The target is a pyridoxamine 5'-phosphate oxidase Alr4036 family FMN-binding domain-containing protein from Limimaricola.

Target sequence: MSDITTLAGLLGLARERITAGLGDRDAAARLPVLATRDAQGWPSARTMVLRGFDARDWTLDIHSDADAAKVLQLTDGPRAAIHVWDAEASLQIRMRAHVVRLPHDEEKGLWEEVPEPARAQYGAVPPPGTPIAAADAWHPNPRPARFAVLRARVLRVELLHVGEIHRRARYEREEGWQGSWLVP

Starting minibinder: DDDDEEFEKLLDKFDKELAKLQDEAGGDGSKAFNALLKEYNKVKKQLRRARKKSGDGDDDSEEYIEKLKQAILRLFAQLYALFEGADPW

Predicted starting complex, target first:
Amino acid sequence: MSDITTLAGLLGLARERITAGLGDRDAAARLPVLATRDAQGWPSARTMVLRGFDARDWTLDIHSDADAAKVLQLTDGPRAAIHVWDAEASLQIRMRAHVVRLPHDEEKGLWEEVPEPARAQYGAVPPPGTPIAAADAWHPNPRPARFAVLRARVLRVELLHVGEIHRRARYEREEGWQGSWLVP
Amino acid sequence: DDDDEEFEKLLDKFDKELAKLQDEAGGDGSKAFNALLKEYNKVKKQLRRARKKSGDGDDDSEEYIEKLKQAILRLFAQLYALFEGADPW
């Protein structure tokens, strides 16, 4: 277990908890919340599934239907927040990120790796968010063109560890992830 | 007919994936999962019955069969989303 009494150790704990989200179905970081901004400036947030994490480069990958509103919103502007509450570790992980869609050739390669049953998640007809007359008035039609890979390049991490001594810290990519303690 | 065979191959892949996911979860499904699974299996049986009763060139039967295939695809997507942890789609 990382030493949470140091800035480096606390960030190390966050890396461990996010990495656990890739392989542990019960890990909190498997289901991060992605917050984006709609065309009218309202925050919009939803739970996503963590598909990749580069702990050294601080990039996260998520997948989406290319026709989902969140993809269009990120096309307008890449600024986003990513939030995880990890109750097991008593750790809130707040990330400021630029989220961009990967190039087509990378998406194509990743689509080929998606098991055929899992492809049913991409290609709703009508597209996600479309008003429908009944809750079951849709079906999947999976296609590579409907598969989007979104990569979050994290610029800032803020951590709050809840314990006998609450520890709040902020880390900036621009400062090499050294970190500073903050008032909780 | 060729479409029917391709669809059955897809159903075999779906069934194998659901079995794998249930095994990984320890075999204990939620009420929502079990209800969806029951409906999924029911609609598969309805599809197979409809194909046995289908007459050549019967447009109403073909439309009904297509609706059953679409429902099966939707039910599988919902079952899979529950295992992903309510993947937001």

Every structure and effect here comes from a prediction model rather than measurement, and real binding may differ.

## Step 1: Positions 73 and 80

We begin with L73N/Y80L, which is predicted to bind worse than the starting design, our baseline. On the binder's third helix, L73 rests against target P140, and Y80 against target A118 and Q121. The variant has no reliable placement, perhaps because a polar amide and a smaller side chain cover these surfaces poorly.

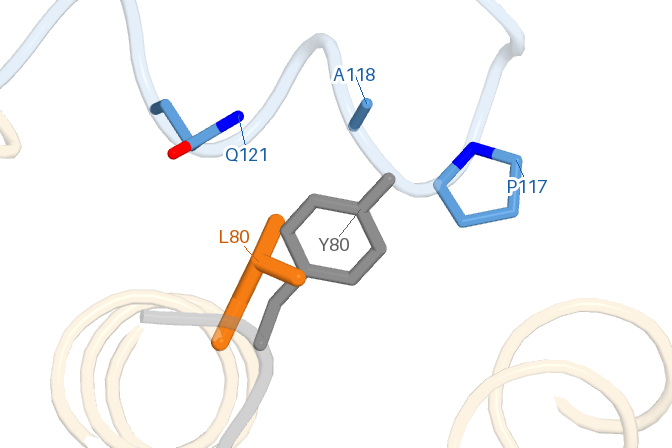
Y80L beside target P117, A118 and Q121, with the old side chain gray, the new one orange and the target blue. These views use one predicted model apiece and draw its polar contacts as dashes; some don't hold up in repeat predictions, and the text doesn't count them.

## Step 2: Positions 17, 80 and 84

E17H/Y80D/E84I is expected to be a much weaker binder, with no dependable pose. In the baseline, first-helix E17 touches target P117, and E84 forms salt bridges with target R30 and R51. Isoleucine cannot pair with arginine, and aspartate lacks Y80's ring, so several losses may add up.

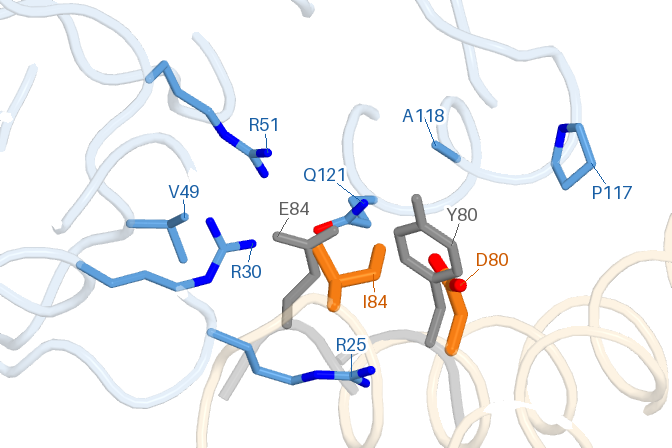
E84I and Y80D near target R30, R51, A118 and Q121.

## Step 3: Along the third helix

Q70S/L73Y/R74I/Y80G is predicted to be strongly deleterious. Binder Q70 normally meets target H139, while R74 lies against target D136 and W138 and hydrogen-bonds to the D136 backbone. Isoleucine cannot supply that bond, and glycine strips position 80 bare, but without a credible pose we cannot divide the blame.

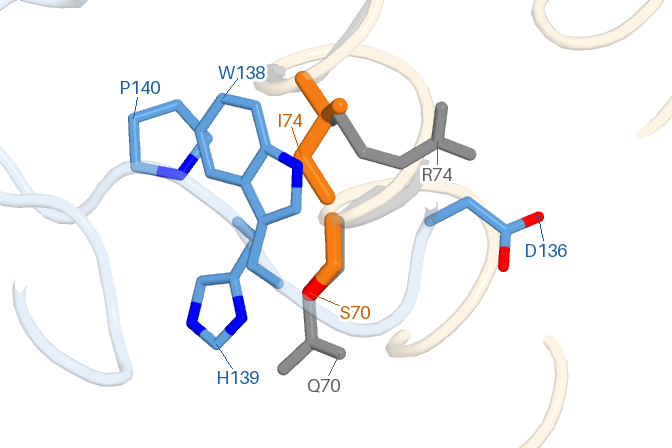
R74I and Q70S, laid onto the baseline pose, near target D136, W138 and H139.

## Step 4: Positions 76 and 84

With F76S/E84W, the design is predicted to bind worse, and its placement is uncertain. Serine gives up the ring that covers target P117 and A120, and tryptophan removes the charge facing the target's arginines. Either could matter.

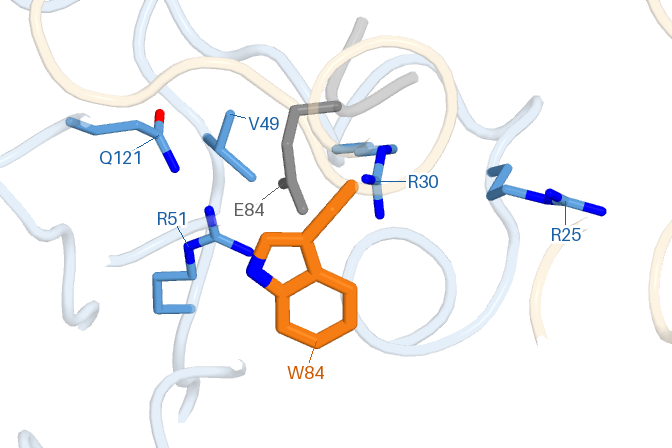
E84W near target R25, R30 and R51.

## Step 5: Positions 83 and 84

Next comes F83H/E84Y, expected to be a far weaker binder. F83 hydrogen-bonds to target R25 through its backbone, which histidine could also do. Losing E84's salt bridges is a possible cause, though the model offers no trustworthy pose to check.

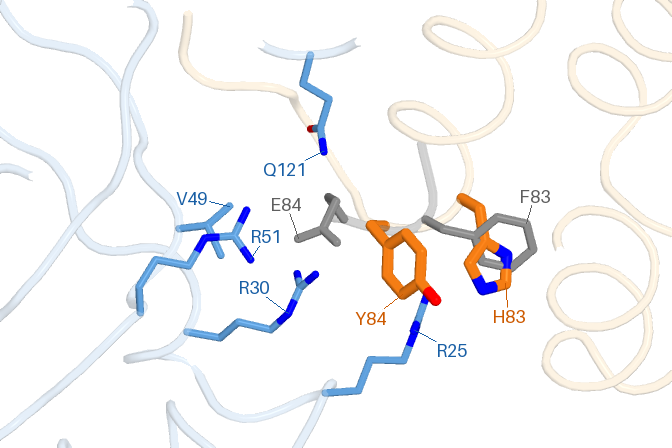
E84Y and F83H near target R25, R30 and R51.

## Step 6: Positions 74, 83 and 84

R74E/F83V/E84I is predicted to bind much worse and finds no clear position. Besides removing E84's charge, it puts an acid where R74 meets target D136, which may cause repulsion.

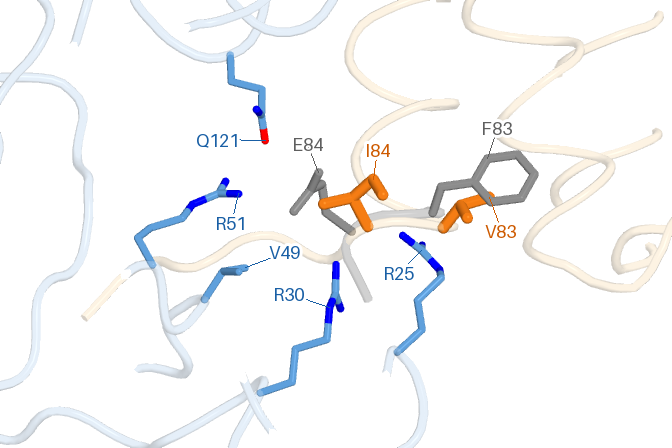
E84I and F83V, laid onto the baseline pose, near target R25, R30 and R51.

## Step 7: Positions 74, 83 and 85

For R74I/F83H/G85A, the prediction is strongly deleterious, again without a settled pose. G85, in the binder's tail, only grazes target R30 and L31. Notice that E84 stays, so R74's lost hydrogen bond or a stiffer tail could be responsible.

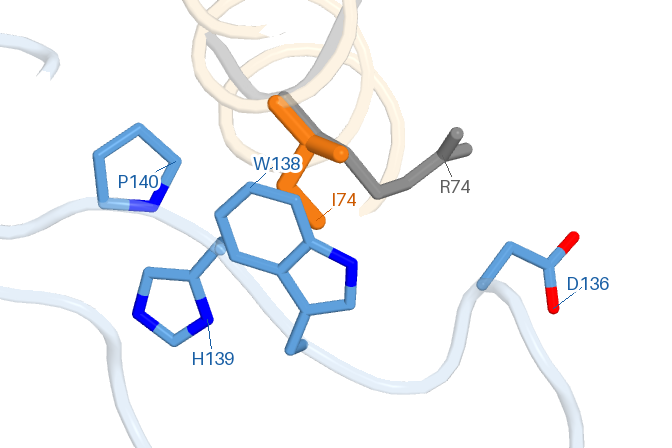
R74I, laid onto the baseline pose, near target D136 and W138.

## Step 8: Positions 9 and 70

K9R/Q70H is expected to be a stronger binder and becomes the baseline. Position 9 makes no lasting target contact either way, and binder H70 meets target H139 just as glutamine did. Two rings may fit together better, but the contacts do not explain the gain.

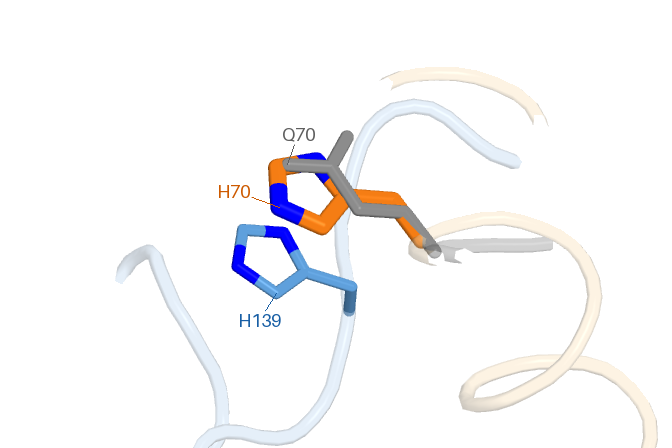
Q70H beside target H139.

## Step 9: Position 14 and the tail

F14Y/A86S/P88N/W89Q is predicted to be beneficial, so we carry it all forward. Y14 keeps the contact with target P117, and S86 brushes the target strand at T47.

Where P88 leaned on target M48, N88 hydrogen-bonds to the backbone of target D65 and Q121. Q89 retains W89's backbone bond to target K70 and adds packing against R46 and T47, with a bond to the T47 backbone. Unchanged D87 now also reaches target H63, K70 and Y122. Small polar side chains plausibly help the tail settle against exposed backbone.

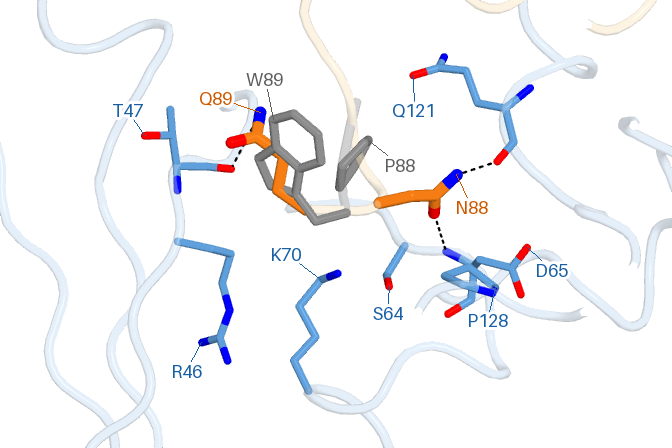
W89Q and P88N near target T47, D65, K70 and Q121.

## Step 10: Positions 76, 77 and 84

F76W/A77L/E84Y is predicted to be neutral, and the baseline stays. W76 trades contact with target A120 for a hydrogen bond to the P117 backbone. L77 presses against target A120, Q121, W138 and P140, where alanine made only light contact. Y84 lies against target R25 and keeps its backbone bond to R30, but loses the salt bridges E84 was making with both. Gains and losses may cancel.

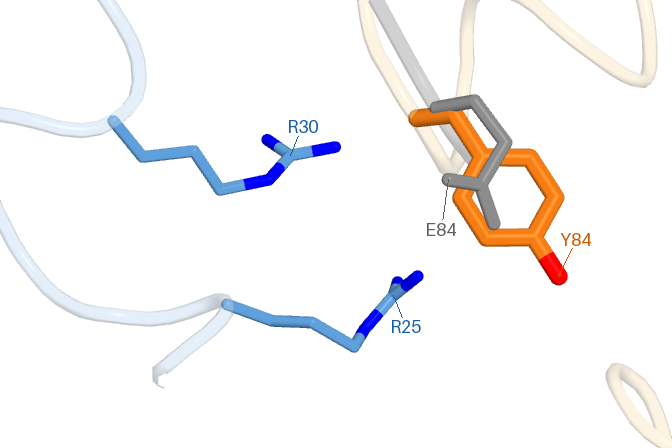
E84Y beside target R25 and R30.

## Step 11: Positions 49, 78, 80 and 89

R49K/Q78A/Y80D/Q89W is predicted to bind far worse. Binder position 49 stays clear of the target, and Q78 only skimmed target W138. More tellingly, D80 loses target A118 and scarcely reaches Q121, while W89 touches T47 without Q89's hydrogen bonds. Those changes are the likelier causes.

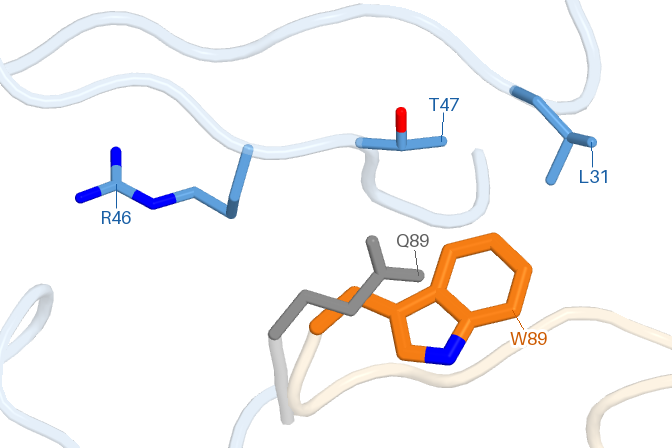
Q89W near target R46 and T47.

## Step 12: Positions 14, 74 and 86

Y14F/R74K/S86Y is expected to be a much weaker binder, with no convincing pose. F14 restores the original ring against target P117. Lysine keeps R74's charge but may not reproduce its bond to target D136, and tyrosine may crowd the tail near target T47.

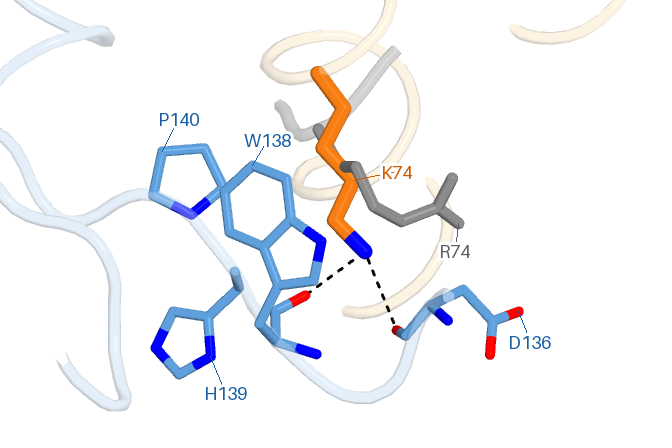
R74K near target D136 and W138.

## Step 13: Positions 10, 13, 70 and 78

L10V/K13P/H70D/Q78K is predicted to be highly deleterious and cannot be placed reliably. Binder L10 and K13 both rest on target E116, and proline probably disrupts their helix. Aspartate also removes the ring facing target H139.

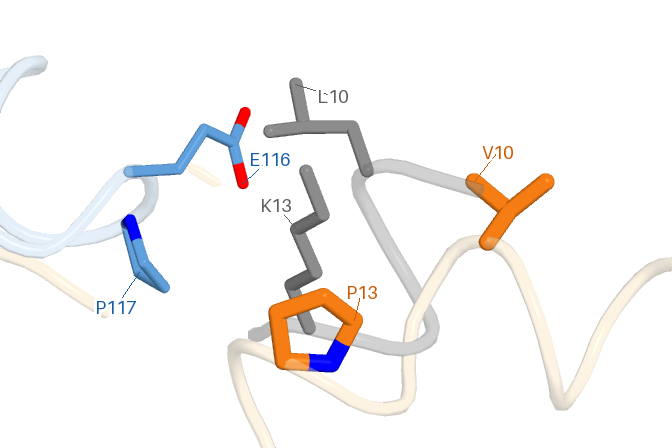
K13P and L10V near target E116 and P117.

## Step 14: Positions 76, 83, 84 and 87

The design with F76H/F83R/E84L/D87E is predicted to bind much worse, its pose unresolved. Baseline D87 pairs with target R51 and hydrogen-bonds to Y122, and longer glutamate may not fit there. R83 and L84 also make the binder more positive opposite target R25 and R30.

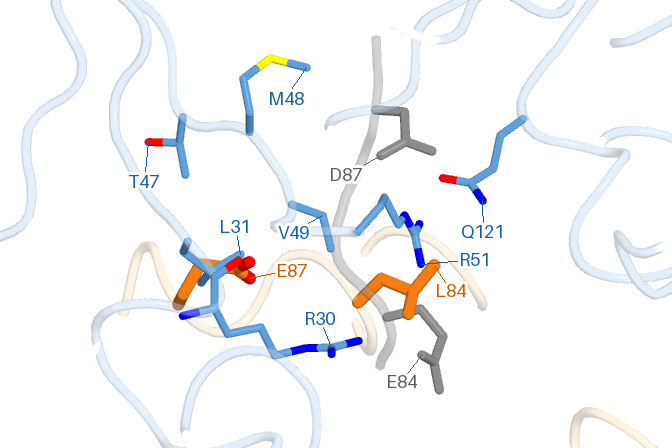
D87E and E84L, laid onto the baseline pose, near target R30, R51 and Q121.

## Step 15: Positions 17, 84, 87 and 89

E17N/E84L/D87Y/Q89M is expected to be a far weaker binder. N17 still touches target P117, but the pose shifts. L84 loses the salt bridges, Y87 leaves target R51 for R25 and R30, and M89 loses steady contact. Even unchanged N88 gives up its hydrogen bonds, suggesting that the tail's contacts depend on one another.

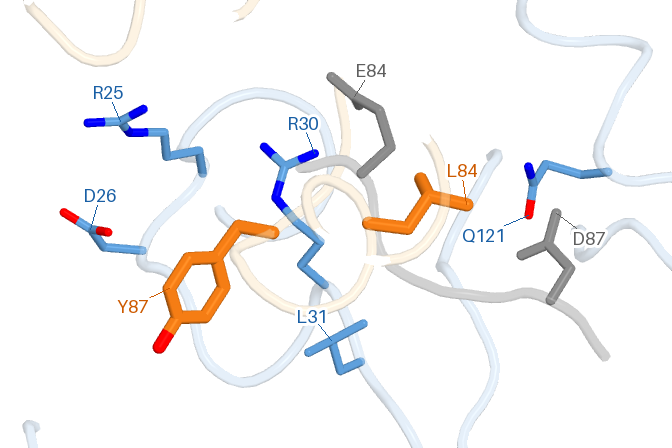
D87Y and E84L near target R25, R30 and Q121, with the old binder laid onto the new pose.

## Step 16: Positions 76, 83 and 89

F76W/F83E/Q89S is predicted to bind better and becomes the baseline. W76 again donates a hydrogen bond to the target P117 backbone, which phenylalanine cannot do. E83 keeps the backbone bond to target R25, and binder E24 now lies against that arginine too. S89 gives up Q89's hydrogen bonds and just skims target R46 and K70. The indole bond and added negative charge may outweigh that loss, though neither is tested alone.

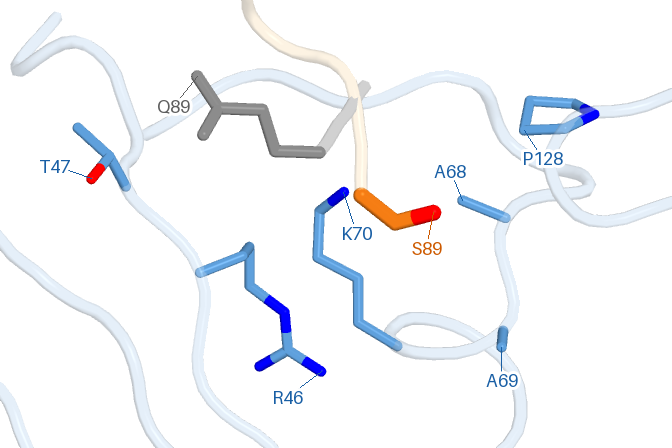
Q89S near target R46, T47 and K70.

## Step 17: Positions 10 and 73

L10N/L73E is predicted to be severely deleterious and is dropped. N10 hardly reaches target E116, while E73 still meets target P140 but puts a charge against a nonpolar ring. Binder E24 also loses its salt bridge with target R25. Both leucines may supply useful hydrophobic cover.

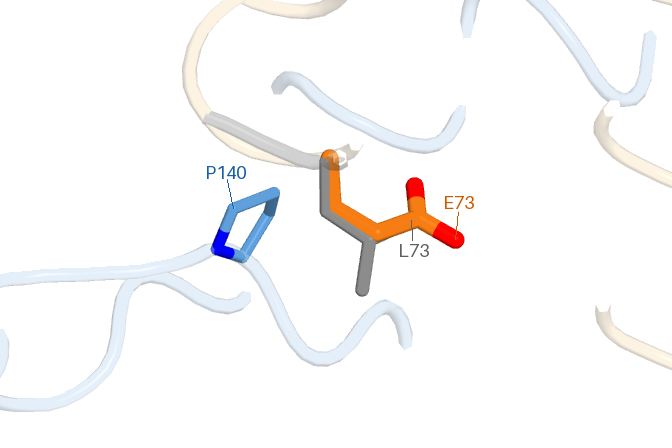
L73E beside target P140.

## What this target wants

The best design comes from step 16 and is predicted to bind far better than the start.

Final sequence: DDDDEEFERLLDKYDKELAKLQDEAGGDGSKAFNALLKEYNKVKKQLRRARKKSGDGDDDSEEYIEKLKHAILRLWAQLYALEEGSDNS

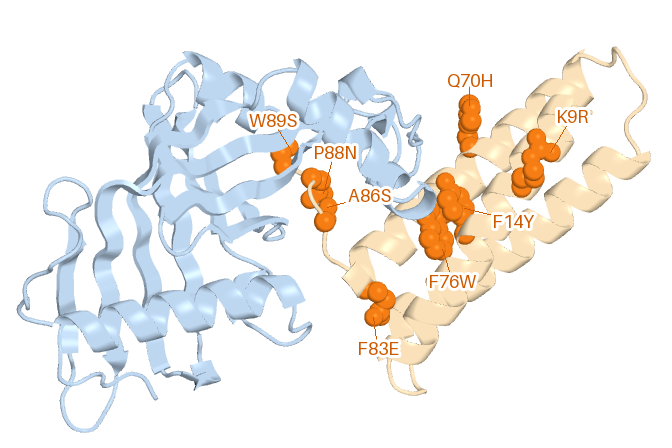
The final complex, with the target pale blue, the binder pale orange and side chains that differ from the start as orange spheres.

Because substitutions always come in groups, the preferences at single positions are inferences. The predictions favor aromatic residues around target P117, A118 and Q121, supplied by binder Y14, W76 and Y80. They favor leucines at binder positions 10 and 73, against target E116 and P140, along with H70 against target H139 and R74 against target D136 and W138.

Facing the target's arginines, they favor acids: binder E24, E83 and E84 near R25 and R30, and D87 at R51. E84 can be replaced without net predicted cost in one combination that adds contacts elsewhere. Around D87, they favor small polar tail residues.

The predictions argue against shrinking Y80, replacing R74 or D87, making the two leucines polar, putting proline in the first helix, or filling the tail with bulky hydrophobic side chains.